# Shaping a nanobody against ribonuclease VapC

The target is ribonuclease VapC from the Terrabacteria group: MIAVLTDTSVLLKWFHLEGEDEVPAARAMLRAHRAEQVDVKILDLSMYELGNILLRKLGWTARDVADQLDDVHILCGSPLALVDVWRREAADLAEQHGLSFYDAAFAAAARGLGVSLVSADRQLLAAGLAESVTGYLERMRLS

The starting binder is a nanobody: DVQLQASGGGSVQAGGSLRLSCVASQNNIFKYWAGWYRQVPGSQRERVALIFDDIKDYAGSVEGRFTISRDNAKNSIYLQMNNLKPEDSAVYYCRAVRGRVYWGQGTQVTVSS

The site is mostly helical. The target offers hydrophobic side chains such as Trp14, Phe15, Ile74 and Leu75, a basic group of Arg27, Arg31 and Arg34, and an acidic stretch of Asp64, Asp67 and Asp71 that follows a loop bearing Trp60. The nanobody meets it with framework residues and three binding loops, CDR1, CDR2 and CDR3. Numbering is sequential along each chain, not by an antibody scheme.

Every complex here is a computed model, and every outcome is a prediction rather than a measurement. Each candidate is made from the best design so far, called the reference, and compared with it. Substitutions are always in the binder.

## The loops across the helical face

What happens on changing isoleucine 55 to threonine, aspartate 57 to glycine and glycine 99 to lysine? The candidate is predicted to bind worse and is set aside. In the reference, binder Ile55 rests against target Leu30, Arg31 and Arg34, binder Asp57 forms a salt bridge with that Arg34, and binder Gly99 has a backbone hydrogen bond to target Trp60. Weakening the CDR2 contacts may be the cost, but the new complex cannot be modeled reliably enough to tell.

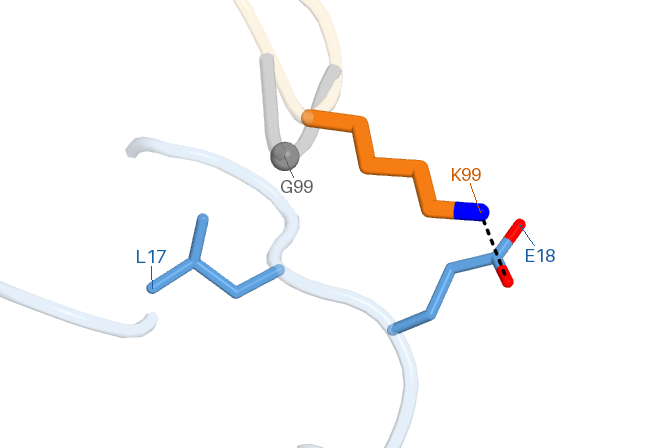
Glycine 99 to lysine, with the old residue in gray, the new in orange, and target Leu17 and Glu18 in blue. Dashes in these pictures mark polar contacts in a single prediction; the description keeps to bonds found in a majority of the models.

How does tryptophan 33 to glutamate fare? It scores level with the reference, which stays. The ring lies against target Trp14, Phe15, Asp71 and Leu75, whereas glutamate hydrogen-bonds to target Gln68 and sits against the like-charged Asp71. Binder Tyr37 loses its hydrogen bond to that aspartate, while new contacts form elsewhere, so gains and losses may cancel.

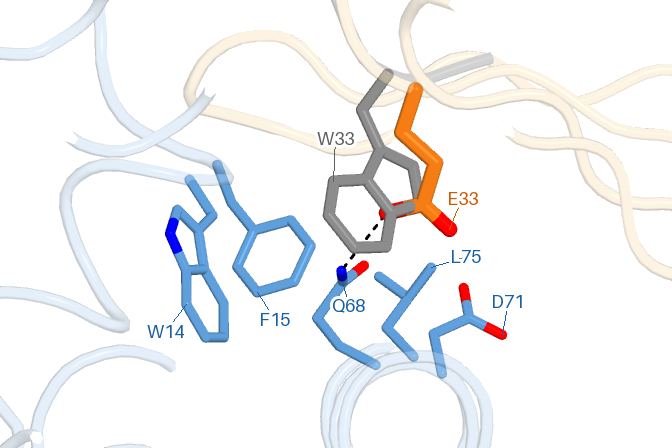
Tryptophan 33 to glutamate, with target Trp14, Phe15, Gln68, Asp71 and Leu75.

What about alanine 34 to serine, phenylalanine 52 to leucine and aspartate 57 to tyrosine? Together they are predicted to stabilize the complex, and this becomes the reference. Binder Leu52 keeps target Arg27 but lets go of Trp14 and Leu30, and binder Tyr57 trades the salt bridge for contact with target Ile74, a suitably nonpolar partner for its ring. Binder position 34 has no lasting contact either way.

Elsewhere, binder Asp54 gains a salt bridge to target Arg31, and binder Arg47 a hydrogen bond to the backbone of target Asp67. The loop may be settling more favorably, though no single substitution can take the credit.

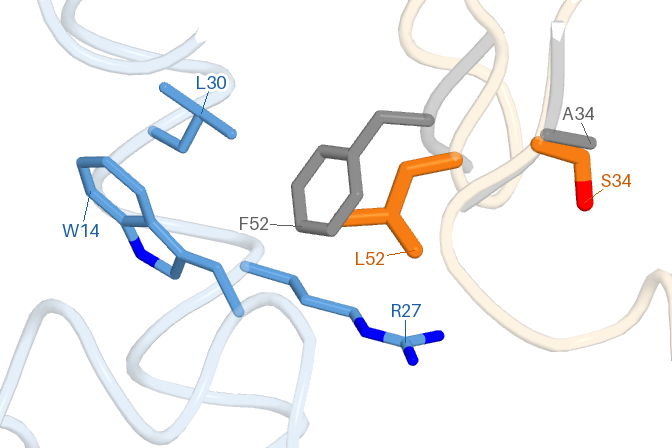
Phenylalanine 52 to leucine and alanine 34 to serine, with target Trp14, Arg27 and Leu30.

Where do aspartate 54 to threonine and valine 101 to isoleucine lead? The result is a poorer predicted binder. Isoleucine touches target Trp60 and Asp64 just as valine does, but threonine only grazes target Arg31. The missing salt bridge is therefore the likelier cause.

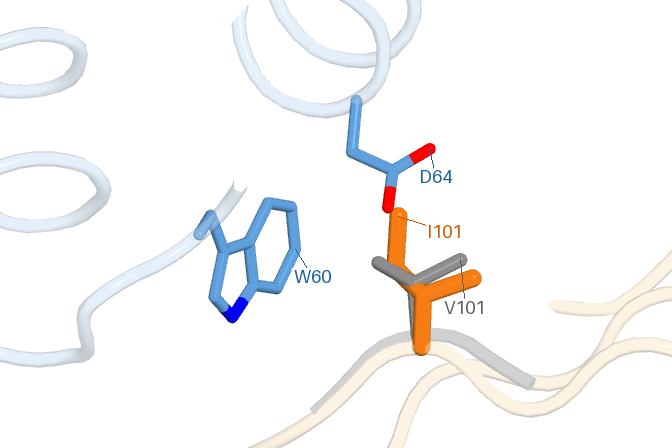
Valine 101 to isoleucine, with target Trp60 and Asp64.

Does tyrosine 32 to arginine make a difference? It is predicted to be harmless, without a gain, and is not kept. Tyrosine only brushes target Arg27, while arginine forms a salt bridge with target Glu18. Binder Asp53 also stops resting against target Arg27. A new charge pair need not pay, perhaps because both partners must shed water to form it.

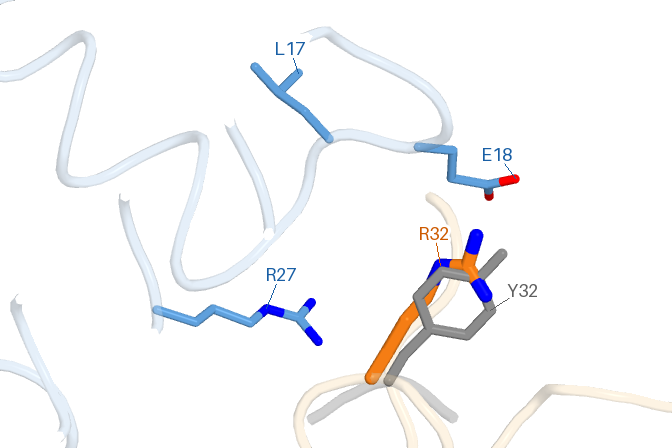
Tyrosine 32 to arginine, with target Leu17, Glu18 and Arg27.

## CDR2, CDR3 and the charged patches

What follows from leucine 52 to glycine, tyrosine 57 to serine and valine 97 to isoleucine? This candidate scores below the reference. Glycine loses target Arg27, serine scarcely reaches target Ile74, and binder Arg47 loses its bonds to target Asp67 and Asp71. Isoleucine keeps target Trp60 and adds His16, but such gains apparently cannot make up for trimming two CDR2 side chains.

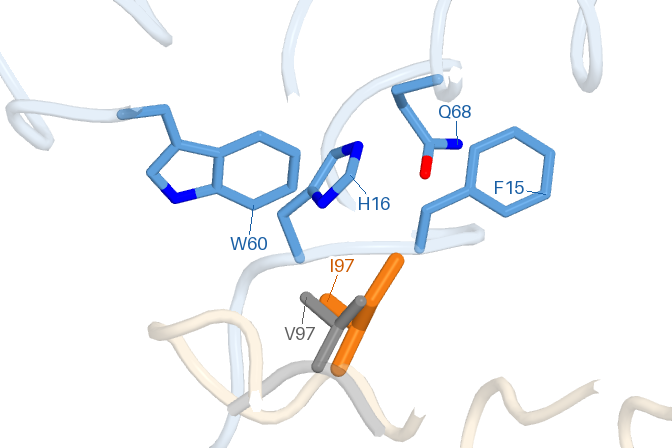
Valine 97 to isoleucine, with target Phe15, His16, Trp60 and Gln68.

How does the complex respond to leucine 52 to glutamine with arginine 95 to tyrosine? The pair is predicted to destabilize it greatly. Glutamine makes only glancing contact around target Arg27. Binder Arg95 offers a hydrogen bond to target Gln68 and a salt bridge to Asp71, whereas tyrosine manages just a hydrogen bond to that aspartate. Removing a positive charge from beside the acidic stretch plausibly contributes.

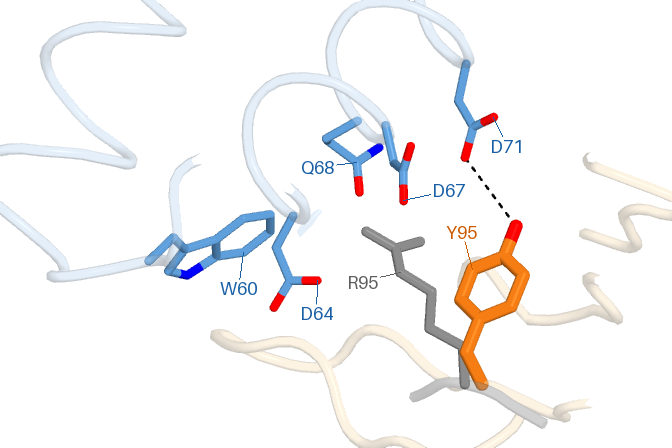
Arginine 95 to tyrosine, with target Trp60, Asp64, Asp67, Gln68 and Asp71.

And arginine 95 to glycine with arginine 100 to lysine? This design is predicted to bind worse. Binder position 100 merely skims target Trp60 with either side chain, while glycine abandons target Gln68 and Asp71. Binder Leu52 also slips off target Arg27. Suspicion again falls on losing Arg95, although that change is not isolated.

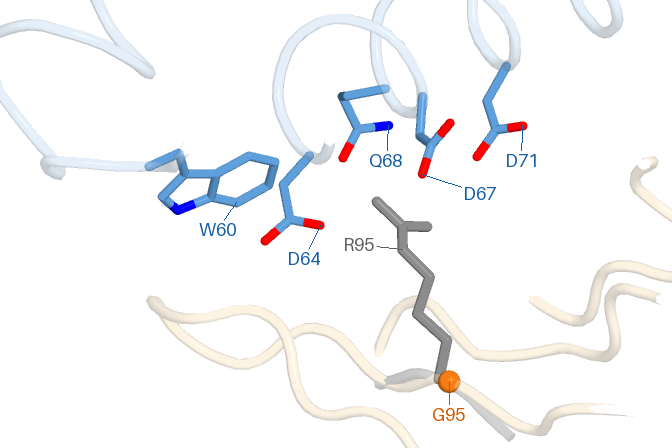
Arginine 95 to glycine, with target Trp60, Asp64, Asp67, Gln68 and Asp71.

What does aspartate 54 to histidine do alone? It is predicted to be harmful. The salt bridge to target Arg31 disappears, histidine finds no steady partner, and binder Leu52 loses target Arg27. Taken with the threonine candidate, this suggests that a negative charge is what suits this position.

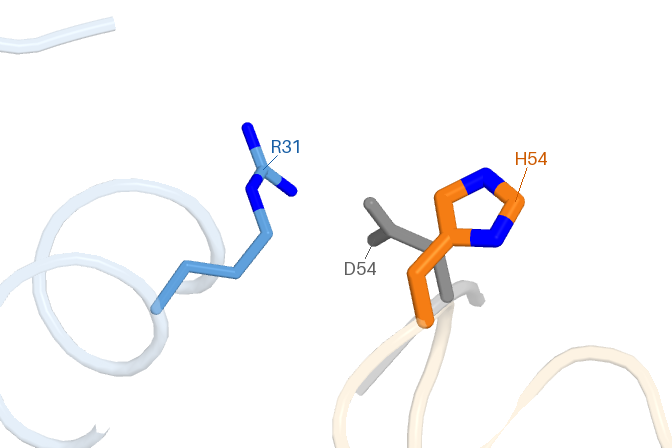
Aspartate 54 to histidine, with target Arg31.

How does leucine 52 to glutamine behave by itself? It makes a poorer predicted binder. Glutamine exchanges contact with target Arg27 for a hydrogen bond to the backbone of target Trp14, and binder Asp54 loses its salt bridge to target Arg31. The new bond seems to come at the expense of the loop's other contacts. The drop is smaller than with arginine 95 to tyrosine included, implying that the latter adds its own harm.

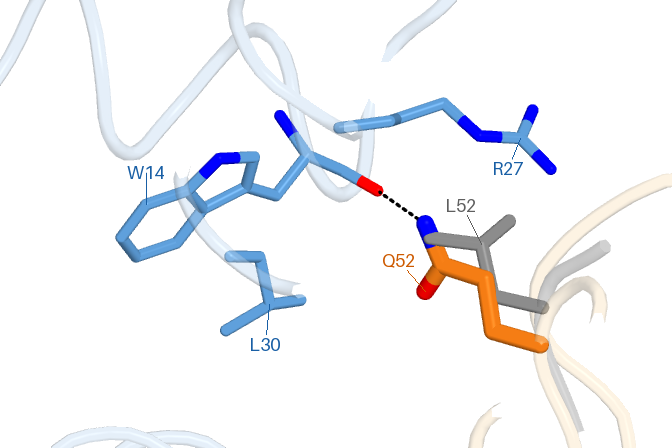
Leucine 52 to glutamine, with target Trp14, Arg27 and Leu30.

## Around target Phe15 and Trp60

What comes of tryptophan 33 to alanine? The candidate is predicted to bind about as well, and the reference stays. Tryptophan contacts target Phe15, Asp71 and Leu75 and hydrogen-bonds to the aspartate, while alanine hardly reaches the target. Neighbors may compensate, since binder Leu50 now meets target Leu75, binder Leu52 meets target Phe15, and binder Tyr37 meets target Asp67.

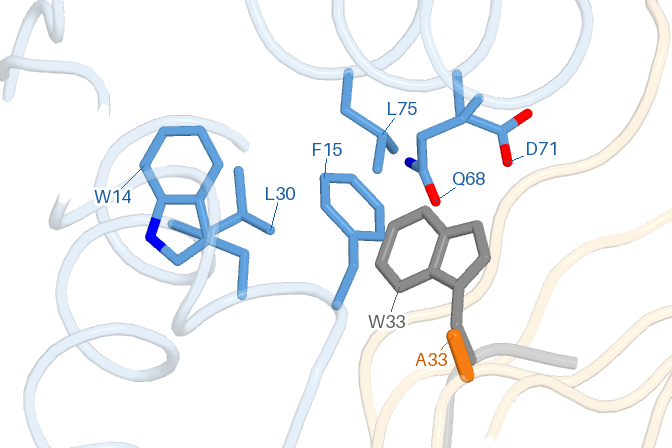
Tryptophan 33 to alanine, with target residues including Phe15, Asp71 and Leu75.

Do lysine 56 to arginine, valine 97 to proline and arginine 100 to histidine shift anything? They score about even with the reference and are not adopted. Proline leans on target Trp60 as valine does, so either compact nonpolar residue seems to serve. Binder positions 56 and 100 remain at the fringe, just brushing target Arg34 and Trp60 respectively.

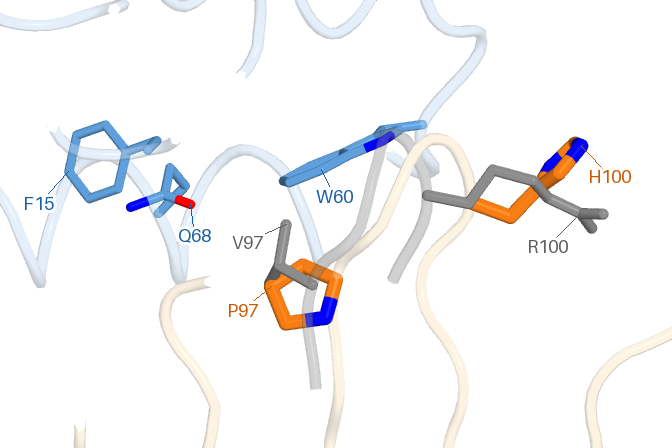
Valine 97 to proline and arginine 100 to histidine, with target Phe15, Trp60 and Gln68.

What is the effect of glycine 99 to arginine? It is predicted to be helpful and joins the reference. Both residues make the same backbone hydrogen bond to target Trp60, so the contacts do not explain the gain. A less flexible loop or longer-range attraction to the target's acidic residues is possible, but unproven.

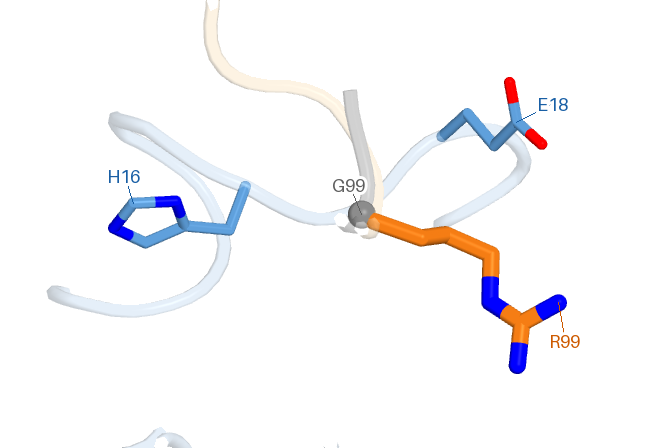
Glycine 99 to arginine, with target His16 and Glu18.

## From target Arg27 across to Asp71

Does lysine 31 to histidine matter? Predicted binding is essentially unchanged, and lysine stays. Either residue makes a backbone hydrogen bond to target Arg27, which probably explains why the side chain can be exchanged so quietly.

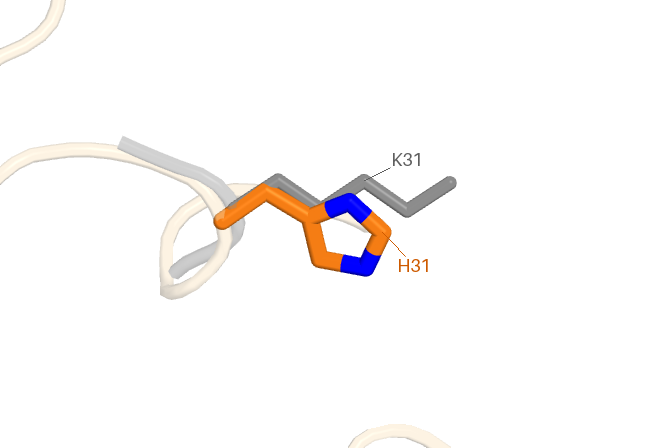
Lysine 31 to histidine, with no target residue near enough to draw.

What results from leucine 52 to aspartate, aspartate 53 to asparagine and arginine 99 to lysine? The candidate scores far below the reference. Binder Asp52 gains a salt bridge to target Arg27, but neutral Asn53 gives up bridges to both target Arg27 and Arg31. Lysine preserves the backbone bond to target Trp60. Moving the negative charge one place along, and losing leucine in the process, looks like a poor exchange, though the three effects cannot be separated.

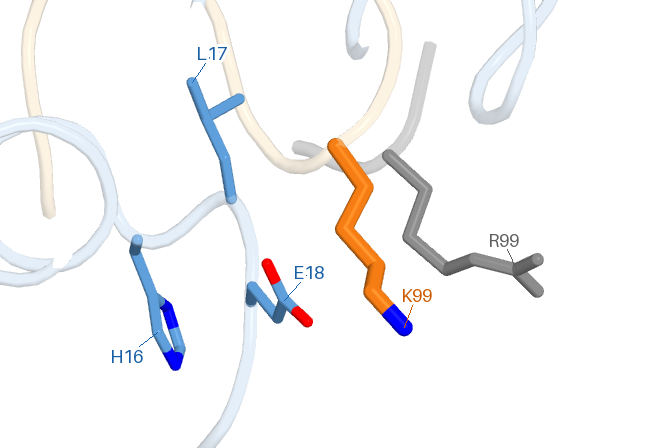
Arginine 99 to lysine, with target His16, Leu17 and Glu18.

How does tryptophan 33 to valine compare? It is predicted to destabilize the complex. Valine retains target Phe15 but loses Leu75 and Asp71, including the hydrogen bond. Size alone cannot be the reason, because alanine and glutamate are tolerated in earlier references. One possibility is that valine lacks the compensating contacts that neighbors make in those candidates.

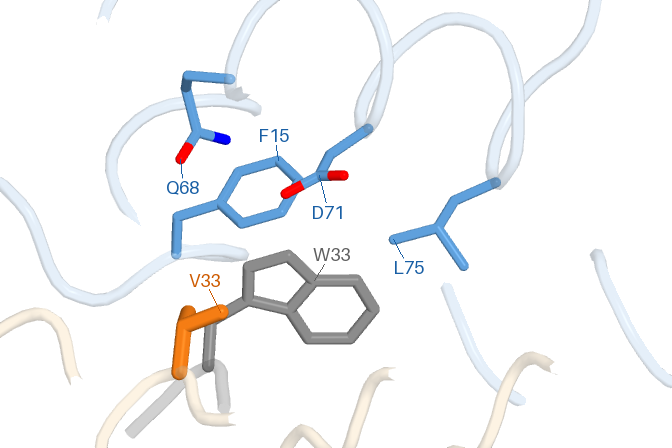
Tryptophan 33 to valine, with target Phe15, Gln68, Asp71 and Leu75.

What about leucine 52 to tyrosine, arginine 95 to lysine and arginine 99 to phenylalanine? The combination is predicted to bind worse. Tyrosine adds target Leu17 and a hydrogen bond to Arg27, and phenylalanine reaches target His16 and Glu18. However, lysine fails to keep the salt bridge to target Asp71, and binder Lys31 loses its backbone bond to target Arg27. Position 95 may need arginine's reach as well as its charge.

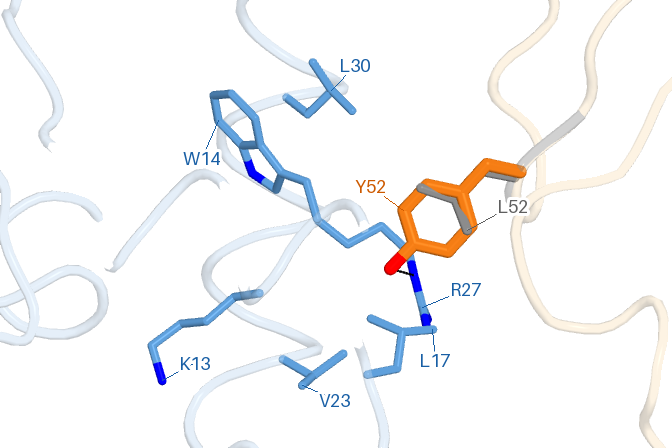
Leucine 52 to tyrosine, with target residues including Trp14, Leu17, Arg27 and Leu30.

What happens with phenylalanine 30 to glycine and tryptophan 33 to glutamate? This candidate scores above the reference and replaces it. Binder position 30 has no lasting target contact before or after. Glutamate keeps target Phe15, gives up Leu75 and the hydrogen bond to Asp71, and bonds to target Gln68 despite the nearby negative charge. Binder Arg95 also gains a hydrogen bond to target Gln68, and binder Tyr37 meets target Asp67.

Glutamate alone makes no clear difference in the starting design, so the benefit may come from glycine, from the substitutions adopted in between, or from their combination with glutamate.

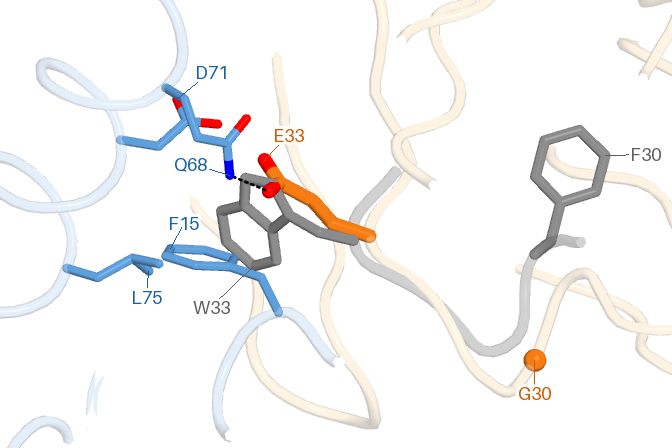
Tryptophan 33 to glutamate and phenylalanine 30 to glycine, with target Phe15, Gln68, Asp71 and Leu75.

## The whole interface

That candidate is the best design overall: DVQLQASGGGSVQAGGSLRLSCVASQNNIGKYESGWYRQVPGSQRERVALILDDIKYYAGSVEGRFTISRDNAKNSIYLQMNNLKPEDSAVYYCRAVRRRVYWGQGTQVTVSS

It differs from the start by Gly30, Glu33, Ser34, Leu52, Tyr57 and Arg99. It is predicted to bind far better, and its interface is modeled with confidence.

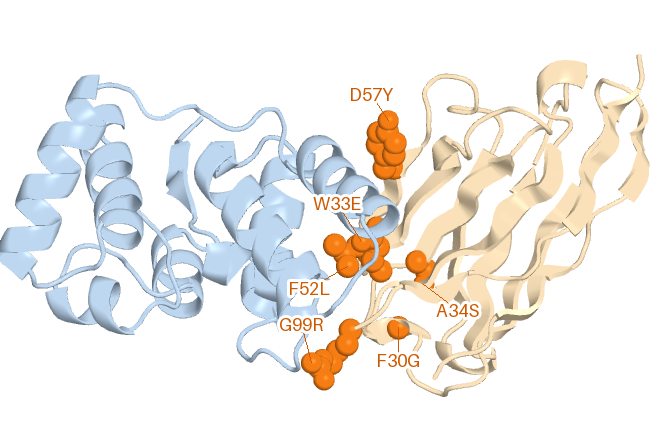
The final complex, with the target in pale blue, the binder in pale orange and the changed side chains as orange spheres.

The predictions favor matching both of the target's charged patches. Acidic binder residues at 53 and 54 pair with the patch containing target Arg27 and Arg31, while binder Arg47 and Arg95 pair with target Asp71. Nonpolar contacts surround these bridges: binder Leu52 against target Arg27, binder Ile55 against target Leu30, binder Tyr57 against target Ile74, and binder Val97 and Val101 against target Trp60. Arginine is preferred to glycine at binder position 99. Position 33 needs no aromatic ring, and does well as glutamate alongside Gly30.

The predictions disfavor candidates that neutralize binder Asp53 or Asp54, replace Arg95 even with lysine, put valine at 33, or exchange Leu52 for glycine or a polar side chain, although several of these appear only in combination. Binder positions 31, 32, 56 and 100 tolerate some change without gain. Above all, the models argue against adding a new contact at the cost of the salt bridges to target Arg31 and Asp71.